# Redesigning an antibody against SH3 domain-binding glutamic acid-rich-like protein 3

The binder covers a helical surface of SH3 domain-binding glutamic acid-rich-like protein 3 from Neopterygii, where acidic and polar side chains lie beside aromatic ones. It is an antibody Fv, with its heavy and light chains each numbered sequentially. All structures and binding outcomes here are computed predictions, not measurements.

Target: MALTIYYSSVSGSREVKQQQTEIFQYLDSMKMKYKALDIAVSNDIKQEMRQKTGNPTAMPPQIFNGEVYCGDYAIFFQALEDRKADEFFKASSSKSSTAFC

Starting design: VH: QVQLVQSGGEVKKPGASVKVSCKASGYILPLRSASWVRQAPGQGLEWMGWIDTLYNAQKYAQKVQGRVSMTIDTHTSTANMELRSLRSDDTAVYYCAKLRRLKSRSGYFYHIDVWGQGTTVTVSS VL: DVVMTQSPLSLPVTLGQPASISCRSSQSLVDSDGDNLLSWFQQRPGQSPRRLIYKASERASGVPDRFSGSGSGTDFTLKISRVEAEDVGVYYCMQYLQSTYTFGGGTKVEIK

Modelled complex:
């Protein structure tokens, strides 16, 4: 498992900050290893996120396992509500922004 | 297991407002959707409305439209319902309930998952 | 609004015997996936409601298998195969196909 989380350290949105915190808190509480990439560090990181999601207007947070797109916050939340976190993070069947659902 | 704990009972006069709170615990995710249902003494259940803060959706029952406000503070996992311009027929036990979202081809539906213990609101002159 | 009609209003039953509660909706509760969007709740005396059944027939976690739901479209039934003393209370159906939820009037189950 090679989890990568694209986030923004300088988001002006309280909602985006909360979403990012929830993802990190979940991963930390479950002792899951991940790499966090801050899109505020460079435009190259932001463009990398958008290219990998296939959405030119994608906003953080965005969750990947290697080259496979797991989803955004809404998909993450729904997966946890449904007790399907393992399926969400494995994302074994799809590379789309709707990979889980 | 998720538990919903509501604020204590209240006695109000006609024309006043009441705010009932409902705190979720025993769940790693914050509370993001809830419904409110009331029950007048000796009566059945009456739906008042629901709110979902993830998808920014809400609906109020026509009978309370214009007098009710529902919010969720996701940092504290607390749902709040305020009912204004109280009348004697607003006397009831008020329940909060956590929603679960169901995906369908035609959209999303919400059903009630877990109920709070209830809050008695008495409106008398 | 969808009108939900329950029968009977009161249901006296002998311990160990079956009980059956009817719920009828004024319009079909079938969604685009073919699911019937109806829940059953139990309210014991002095307690808050708890969910028994969702999608007309799916038993909620922790609900004994003596409870079963059936029906489709506009006609639904909750059955208790063998009534126990703890099953005393009022039972409600609720539709959630429309965003404006509506409850049935309730059925009071009593031990006679």
């Amino acid at each position: 498992m090679a989890l990568t989380i694209y986030y923004s350290s300088v988001s002006g949105s309280r909602e985006v900050k909360q979403q990012q915190t929830e993802i990190f808190q979940y991963l930390d509480s479950m002792k899951m290893k991940y790499k966090a990439l801050d899109i505020a560090v460079s435009n190259d990181i932001k463009q990398e996120m958008r290219q990998k999601t296939g959405n030119p207007t994608a906003m953080p947070p965005q969750i990947f396992n290697g080259e496979v797109y797991c989803g955004d916050y809404a998909i993450f939340f729904q997966a946890l509500e449904d007790r399907k976190a393992d399926e969400f993070f494995k994302a074994s069947s799809s590379k789309s922004s709707t990979a889980f659902c | 297991q998720v538990q919903l704990v509501q604020s204590g009972g209240e006695v109000k006069k006609p024309g006043a407002s009441v705010k009932v709170s409902c705190k979720a615990s025993g769940y790693i995710l914050p509370l993001r959707s809830a419904s409110w249902v009331r029950q007048a003494p000796g009566q059945g259940l009456e739906w008042m409305g629901w709110i979902d803060t993830l998808y920014n959706a809400q609906k109020y029952a026509q009978k309370v439209q214009g007098r009710v406000s529902m919010t969720i503070d996701t940092h504290t996992s607390t749902a709040n319902m305020e009912l204004r311009s109280l009348r004697s027929d607003d006397t009831a036990v008020y329940y909060c309930a956590k929603l679960r979202r169901l995906k369908s081809r035609s959209g999303y539906f919400y059903h009630i998952d877990v109920w709070g213990q209830g809050t008695t609101v008495t409106v008398s002159s | 609004d969808v009108v939900m009609t329950q029968s009977p209003l009161s249901l006296p039953v002998t311990l160990g015997q079956p009980a059956s509660i009817s719920c009828r909706s004024s319009q079909s509760l079938v969604d685009s996936d073919g699911d019937n969007l109806l829940s059953w709740f139990q309210q014991r005396p002095g307690q808050s409601p708890r969910r028994l059944i969702y999608k007309a027939s799916e038993r909620a976690s922790g609900v004994p298998d003596r409870f079963s739901g059936s029906g489709s479209g506009t006609d639904f039934t909750l059955k208790i195969s063998r009534v126990e003393a703890e099953d005393v209370g009022v039972y409600y159906c609720m539709q959630y196909l429309q965003s404006t939820y509506t409850f049935g009037g309730g059925t009071k189950v009593e031990i006679k």

Each trial mutates the parent, meaning the best design so far, and is compared with it.

## Trial 1

Problem: How does heavy R100S look for binding?

Solution: Poor; predicted binding deteriorates sharply. In the parent, this CDR-H3 arginine forms a salt bridge with target D82, rests against target E81 and hydrogen-bonds to its backbone. The variant cannot be placed reliably on the target, plausibly because serine lacks both the reach and the charge. The parent stays.

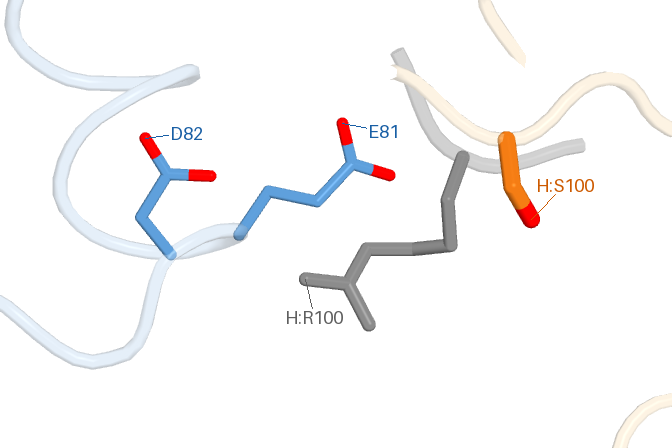
Heavy R100S beside target E81 and D82, with the old side chain in gray, the new in orange and target residues in blue. Only one of the repeated predictions is pictured each time, with dashes for its possible hydrogen bonds; only those that persist from model to model count as bonds in the text.

## Trial 2

Problem: Does the heavy L54M/D113E variant gain or lose affinity compared with the parent?

Solution: It gains predicted affinity. In CDR-H2, methionine covers the same target residues as leucine, Y73, A74 and F77, and its flexibility may suit that hydrophobic patch. In CDR-H3, D113 makes no lasting contact, while E113 brings a negative charge near target E81, normally a drawback. The contacts do not clearly explain the gain, and neither mutation can be credited alone. Both carry forward.

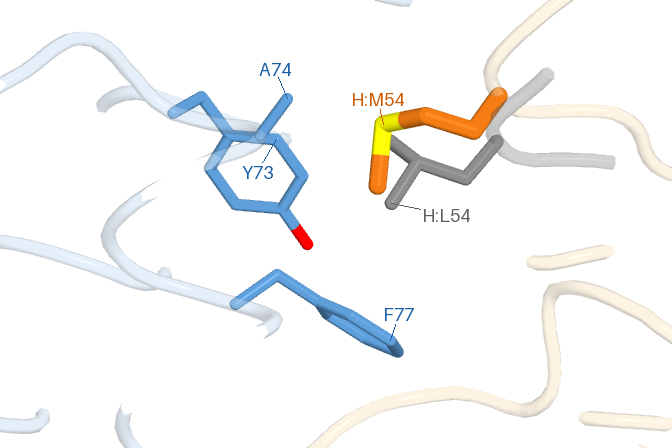
Heavy L54M with target Y73, A74 and F77.

## Trial 3

Problem: Would heavy P30N be preferred over the parent for engaging the target?

Solution: Yes, it is predicted to bind better. The CDR-H1 proline lies against target E22. Asparagine keeps that contact, reaches target Q18 and adds a backbone hydrogen bond to E22, perhaps because it has the backbone NH that proline lacks. Heavy I28 and L29 gain contacts too, although heavy T74 and R100 lose some. P30N is kept.

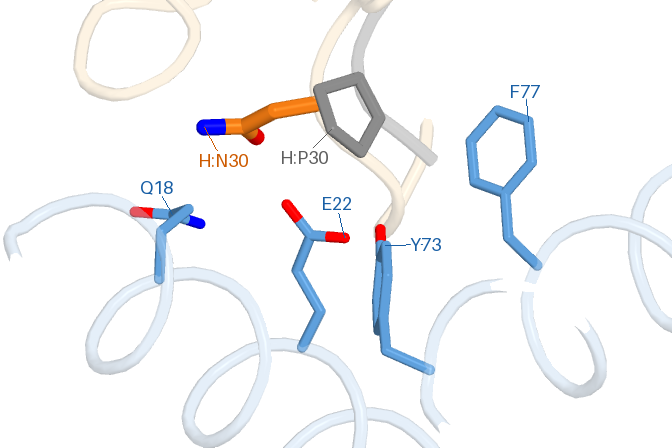
Heavy P30N with target Q18, E22, Y73 and F77.

## Trial 4

Problem: Can you tell whether heavy L29E/Y55N damages the interface?

Solution: Yes, predicted binding suffers badly. L29 in CDR-H1 nestles among target E22, F76, F77 and L80, while Y55 in CDR-H2 only grazes target A74. Neither replacement holds a contact, and the binder shifts. A carboxylate is probably unwelcome in a greasy site bordered by acid, though Y55N may contribute. Both are dropped.

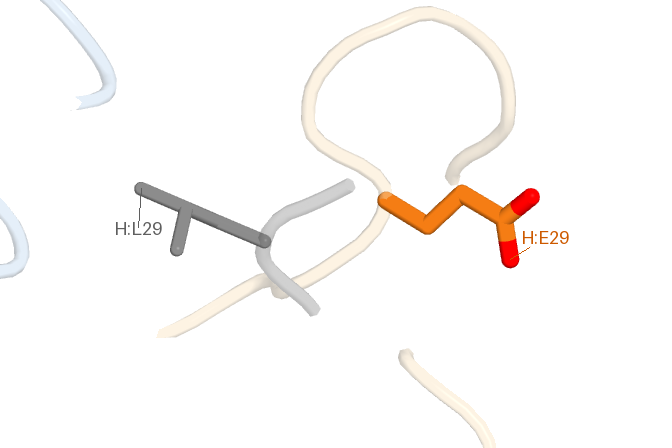
Heavy L29E, with the old binder laid onto the new pose and no target residue close enough to draw.

## Trial 5

Problem: How does heavy R32G with light S61L look for binding?

Solution: Poor; the model expects much weaker binding. Heavy R32 in CDR-H1 forms salt bridges with target E15 and E22, hydrogen-bonds to Y73 and leans on Y73 and F77. Light S61 in CDR-L2 merely brushes target R83. The variant finds no dependable pose. Losing the arginine is the likelier cause, but this pair cannot establish that. The parent stays.

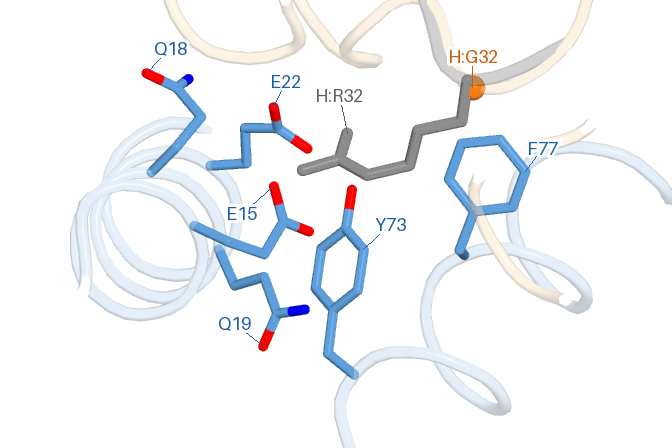
Heavy R32G, laid onto the earlier design's pose, with target E15, Q18, Q19, E22, Y73 and F77.

## Trial 6

Problem: Does heavy A57K with light Y101T gain or lose affinity?

Solution: It gains affinity in the prediction. Neither heavy 57 in CDR-H2 nor light 101 in CDR-L3 holds a target contact before or after, so the contacts leave this unexplained. Both mutations carry forward.

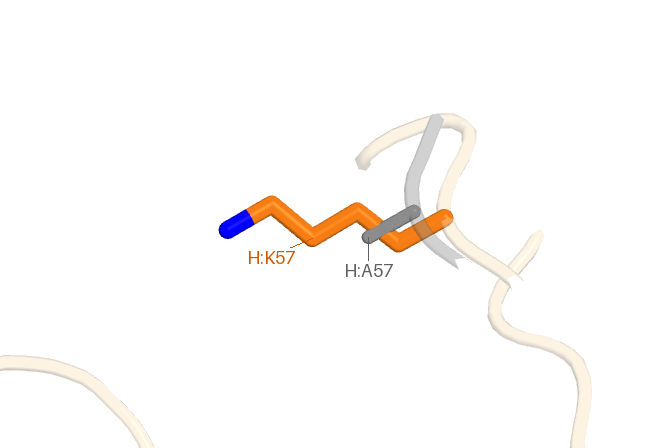
Heavy A57K, with no target residue close enough to draw.

## Trial 7

Problem: Would heavy L99K be preferred over the parent?

Solution: No, the parent is predicted to bind better. Leucine and lysine at this CDR-H3 position both just skim target E81, so the added charge earns no salt bridge. Heavy T74 loses a hydrogen bond to target E15, while heavy E113 no longer sits near the like charge of E81. With these mixed changes the cause is unclear. L99 stays.

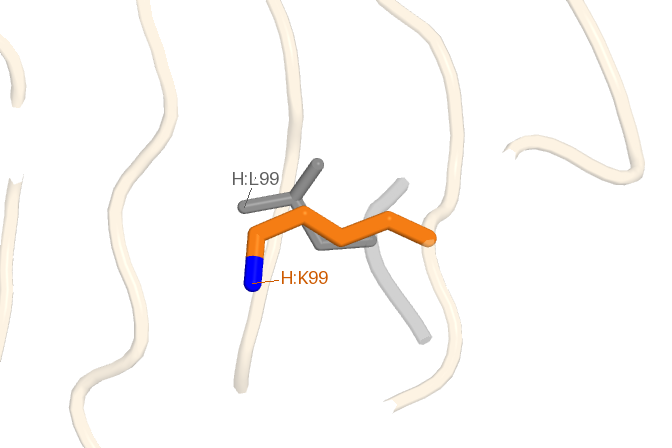
Heavy L99K, with no target residue close enough to draw.

## Trial 8

Problem: Can you tell whether heavy N30L/R100S damages the interface?

Solution: Yes, binding is expected to suffer greatly. In the parent, N30 touches target Q18 and E22, with a backbone hydrogen bond to the latter, and R100 bonds to the backbone of target E81, though near the like charge of R83. The variant has no trustworthy placement. R100S did the same alone in trial 1, so little can be concluded about N30L. Neither is kept.

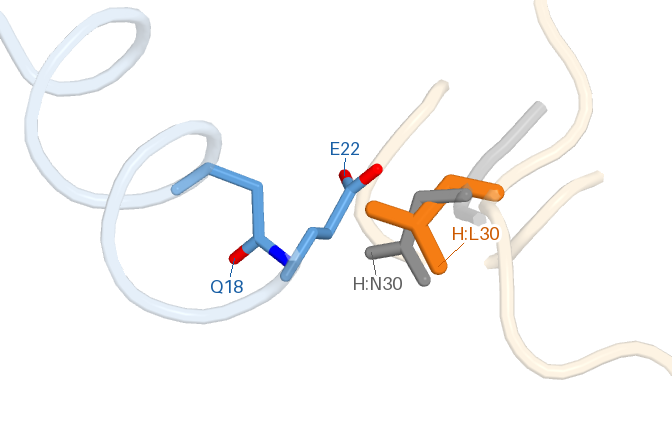
Heavy N30L with target Q18 and E22.

## Trial 9

Problem: How does heavy Y27R look for binding?

Solution: Promising; predicted binding improves. The CDR-H1 tyrosine's hydrogen bond to target E81 becomes a salt bridge, and this charge pairing is the likely benefit. Nearby, heavy I28 takes over contact with target E22 from L29, and framework heavy H75 gains a hydrogen bond to target Q18. Y27R joins the parent.

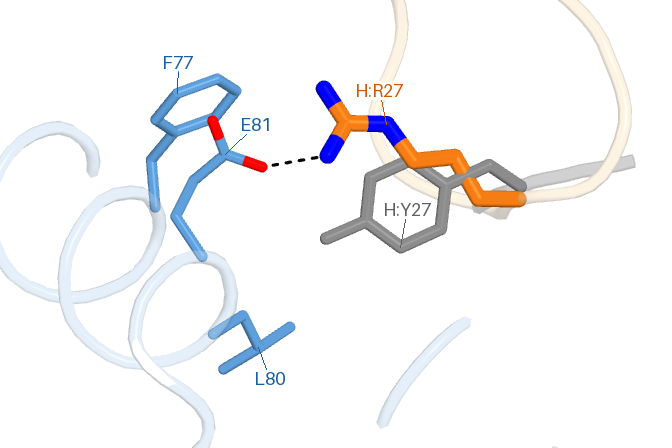
Heavy Y27R with target F77, L80 and E81.

## Trial 10

Problem: Does heavy I28Y/Y55W gain or lose affinity?

Solution: It loses a great deal of predicted affinity. I28 in CDR-H1 fits against target E22, Q25 and Y26; tyrosine keeps Y26 and reaches S29 but gives up the other two. Tryptophan at heavy 55 still only grazes target A74, and heavy H75 loses its bond to target Q18. Extra bulk may spoil the fit, but either mutation could be responsible. Both are dropped.

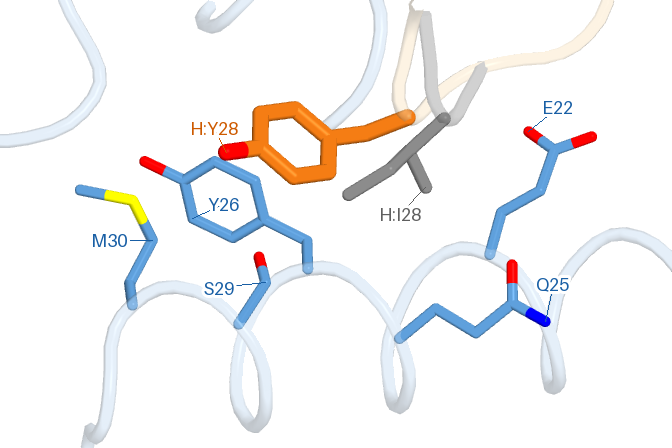
Heavy I28Y with target E22, Q25, Y26, S29 and M30.

## Trial 11

Problem: Would heavy L29V/R101Y be preferred over the parent?

Solution: No, the parent binds far better in the model. The variant adopts a different pose, in which valine keeps target F77 but trades F76 and L80 for E81, including a backbone hydrogen bond. In CDR-H3, Y101 retains the arginine's backbone bond to target Q78 and adds contact with A74, I75 and Q78. Valine may be too short for the leucine's site, though the effects cannot be separated. The parent stays.

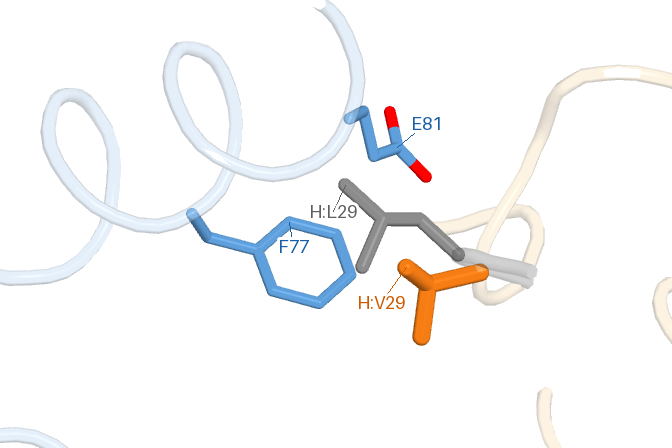
Heavy L29V with target F77 and E81, the old binder laid onto the new pose.

## Trial 12

Problem: Can you tell whether heavy I28N damages the interface?

Solution: Yes, predicted binding suffers severely. The pose changes, and position 28 leaves target E22, Q25 and Y26 for R83, A85 and D86, hydrogen-bonding to D86 and the backbone of R83. The isoleucine's nonpolar surface seems to help hold the original arrangement. I28 stays.

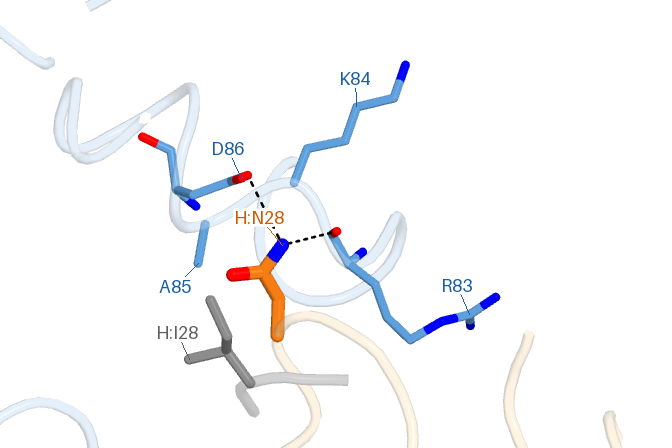
Heavy I28N with target R83, K84, A85 and D86, the old binder laid onto the new pose.

## Trial 13

Problem: How does heavy N30Y look for binding?

Solution: Poor; computed binding falls steeply. Tyrosine keeps the asparagine's contact and backbone bond with target E22 and adds a hydrogen bond to Q18. Yet heavy I28, M54 and T74 lose their contacts with target E22, A74 and E15, respectively. The large ring may gain locally at its neighbors' expense. N30 stays.

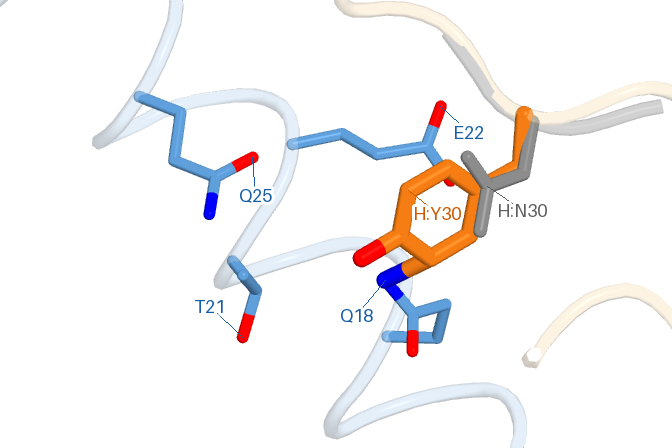
Heavy N30Y with target Q18, T21, E22 and Q25.

## Trial 14

Problem: Does heavy R27M/L29I gain or lose affinity?

Solution: It loses predicted affinity. Methionine gives up the salt bridge to target E81, and heavy K98 loses its bridge to that residue too, although heavy R101 gains hydrogen bonds. Isoleucine retains target F76, F77 and L80 and adds E22. The missing charge pairs are a plausible cause, but L29I is not tested alone. Neither is kept.

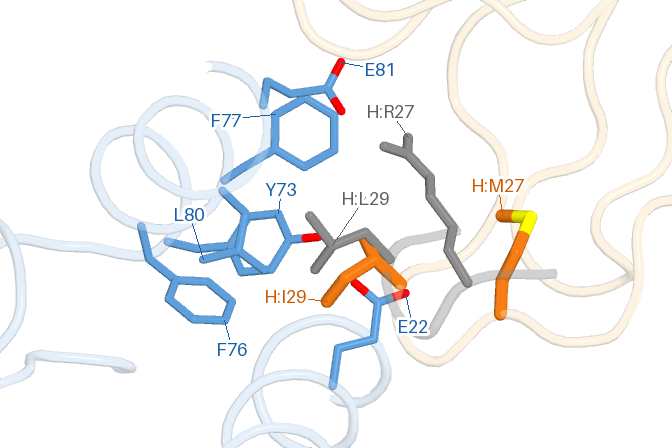
Heavy L29I and R27M with target E22, Y73, F76, F77, L80 and E81.

## Trial 15

Problem: Would heavy R32H be preferred over the parent?

Solution: No, the parent is expected to bind far better. Histidine preserves the hydrogen bond and contact with target Y73 and touches F77, but the salt bridges to E15 and E22 disappear. Together with trial 5, this suggests the site needs a long, positively charged side chain. R32 stays.

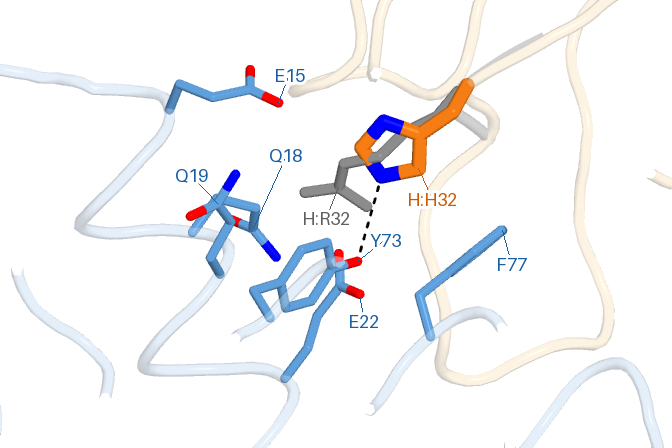
Heavy R32H with target E15, Q18, Q19, E22, Y73 and F77.

## Trial 16

Problem: Can you tell whether heavy L29F damages the interface?

Solution: Yes, modelled binding suffers greatly. Phenylalanine keeps target F76, F77 and L80 and adds E22 and Y26. However, heavy N30 no longer rests against target E22, and heavy T74 and H75 lose their hydrogen bonds to target E15 and Q18. The ring may be too large for the surrounding residues to seat properly. L29 stays.

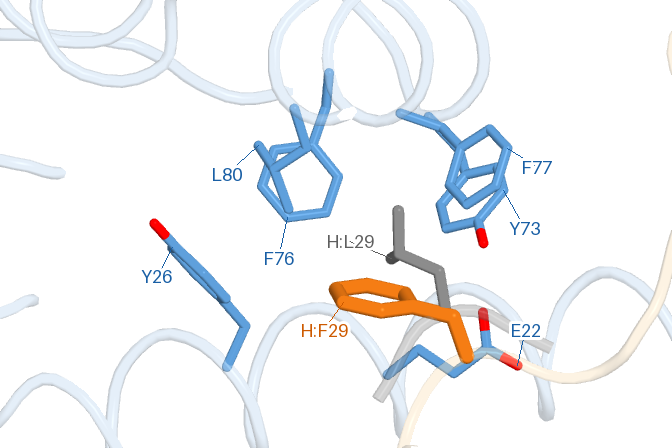
Heavy L29F with target E22, Y26, Y73, F76, F77 and L80.

## The resulting design

The best design comes from trial 9 and carries heavy Y27R/P30N/L54M/A57K/D113E and light Y101T. It is predicted to bind far better than the start, with a confidently modelled interface.

Final design: VH: QVQLVQSGGEVKKPGASVKVSCKASGRILNLRSASWVRQAPGQGLEWMGWIDTMYNKQKYAQKVQGRVSMTIDTHTSTANMELRSLRSDDTAVYYCAKLRRLKSRSGYFYHIEVWGQGTTVTVSS VL: DVVMTQSPLSLPVTLGQPASISCRSSQSLVDSDGDNLLSWFQQRPGQSPRRLIYKASERASGVPDRFSGSGSGTDFTLKISRVEAEDVGVYYCMQYLQSTTTFGGGTKVEIK

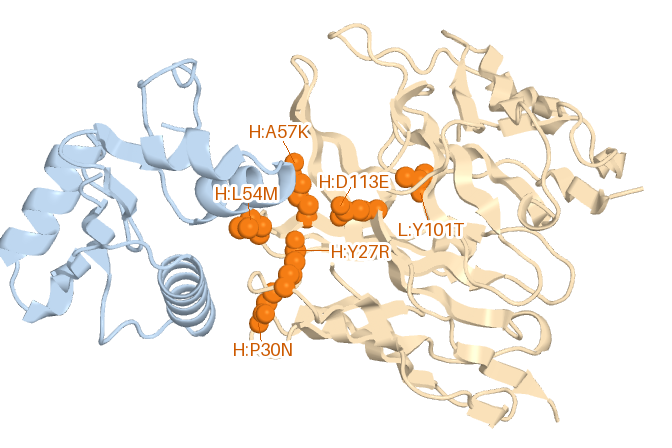
The whole final complex, with the target pale blue, the binder pale orange and side chains that differ from the start as orange spheres.

## What this target wants

The predictions favor a heavy-chain interface with long positive side chains paired to the target's acids: heavy R32 with E15 and E22, heavy R27 and K98 with E81, and heavy R100 with D82. In the framework, heavy D73, T74 and H75 add polar contacts with target R14, E15 and Q18.

Among these, the predictions favor medium-sized nonpolar residues: heavy I28 against target E22, Q25 and Y26, heavy L29 against F76, F77 and L80, and heavy M54 against Y73, A74 and F77. Every variant replacing L29 fares worse, though only phenylalanine is tested alone. Heavy 30 does best with a compact asparagine whose backbone bonds to target E22.

The predictions argue against shortening heavy R32 or R100, placing asparagine at heavy 28, adding lysine at heavy 99, and putting aromatic rings at heavy 29 or 30, even when those rings make extra contacts of their own.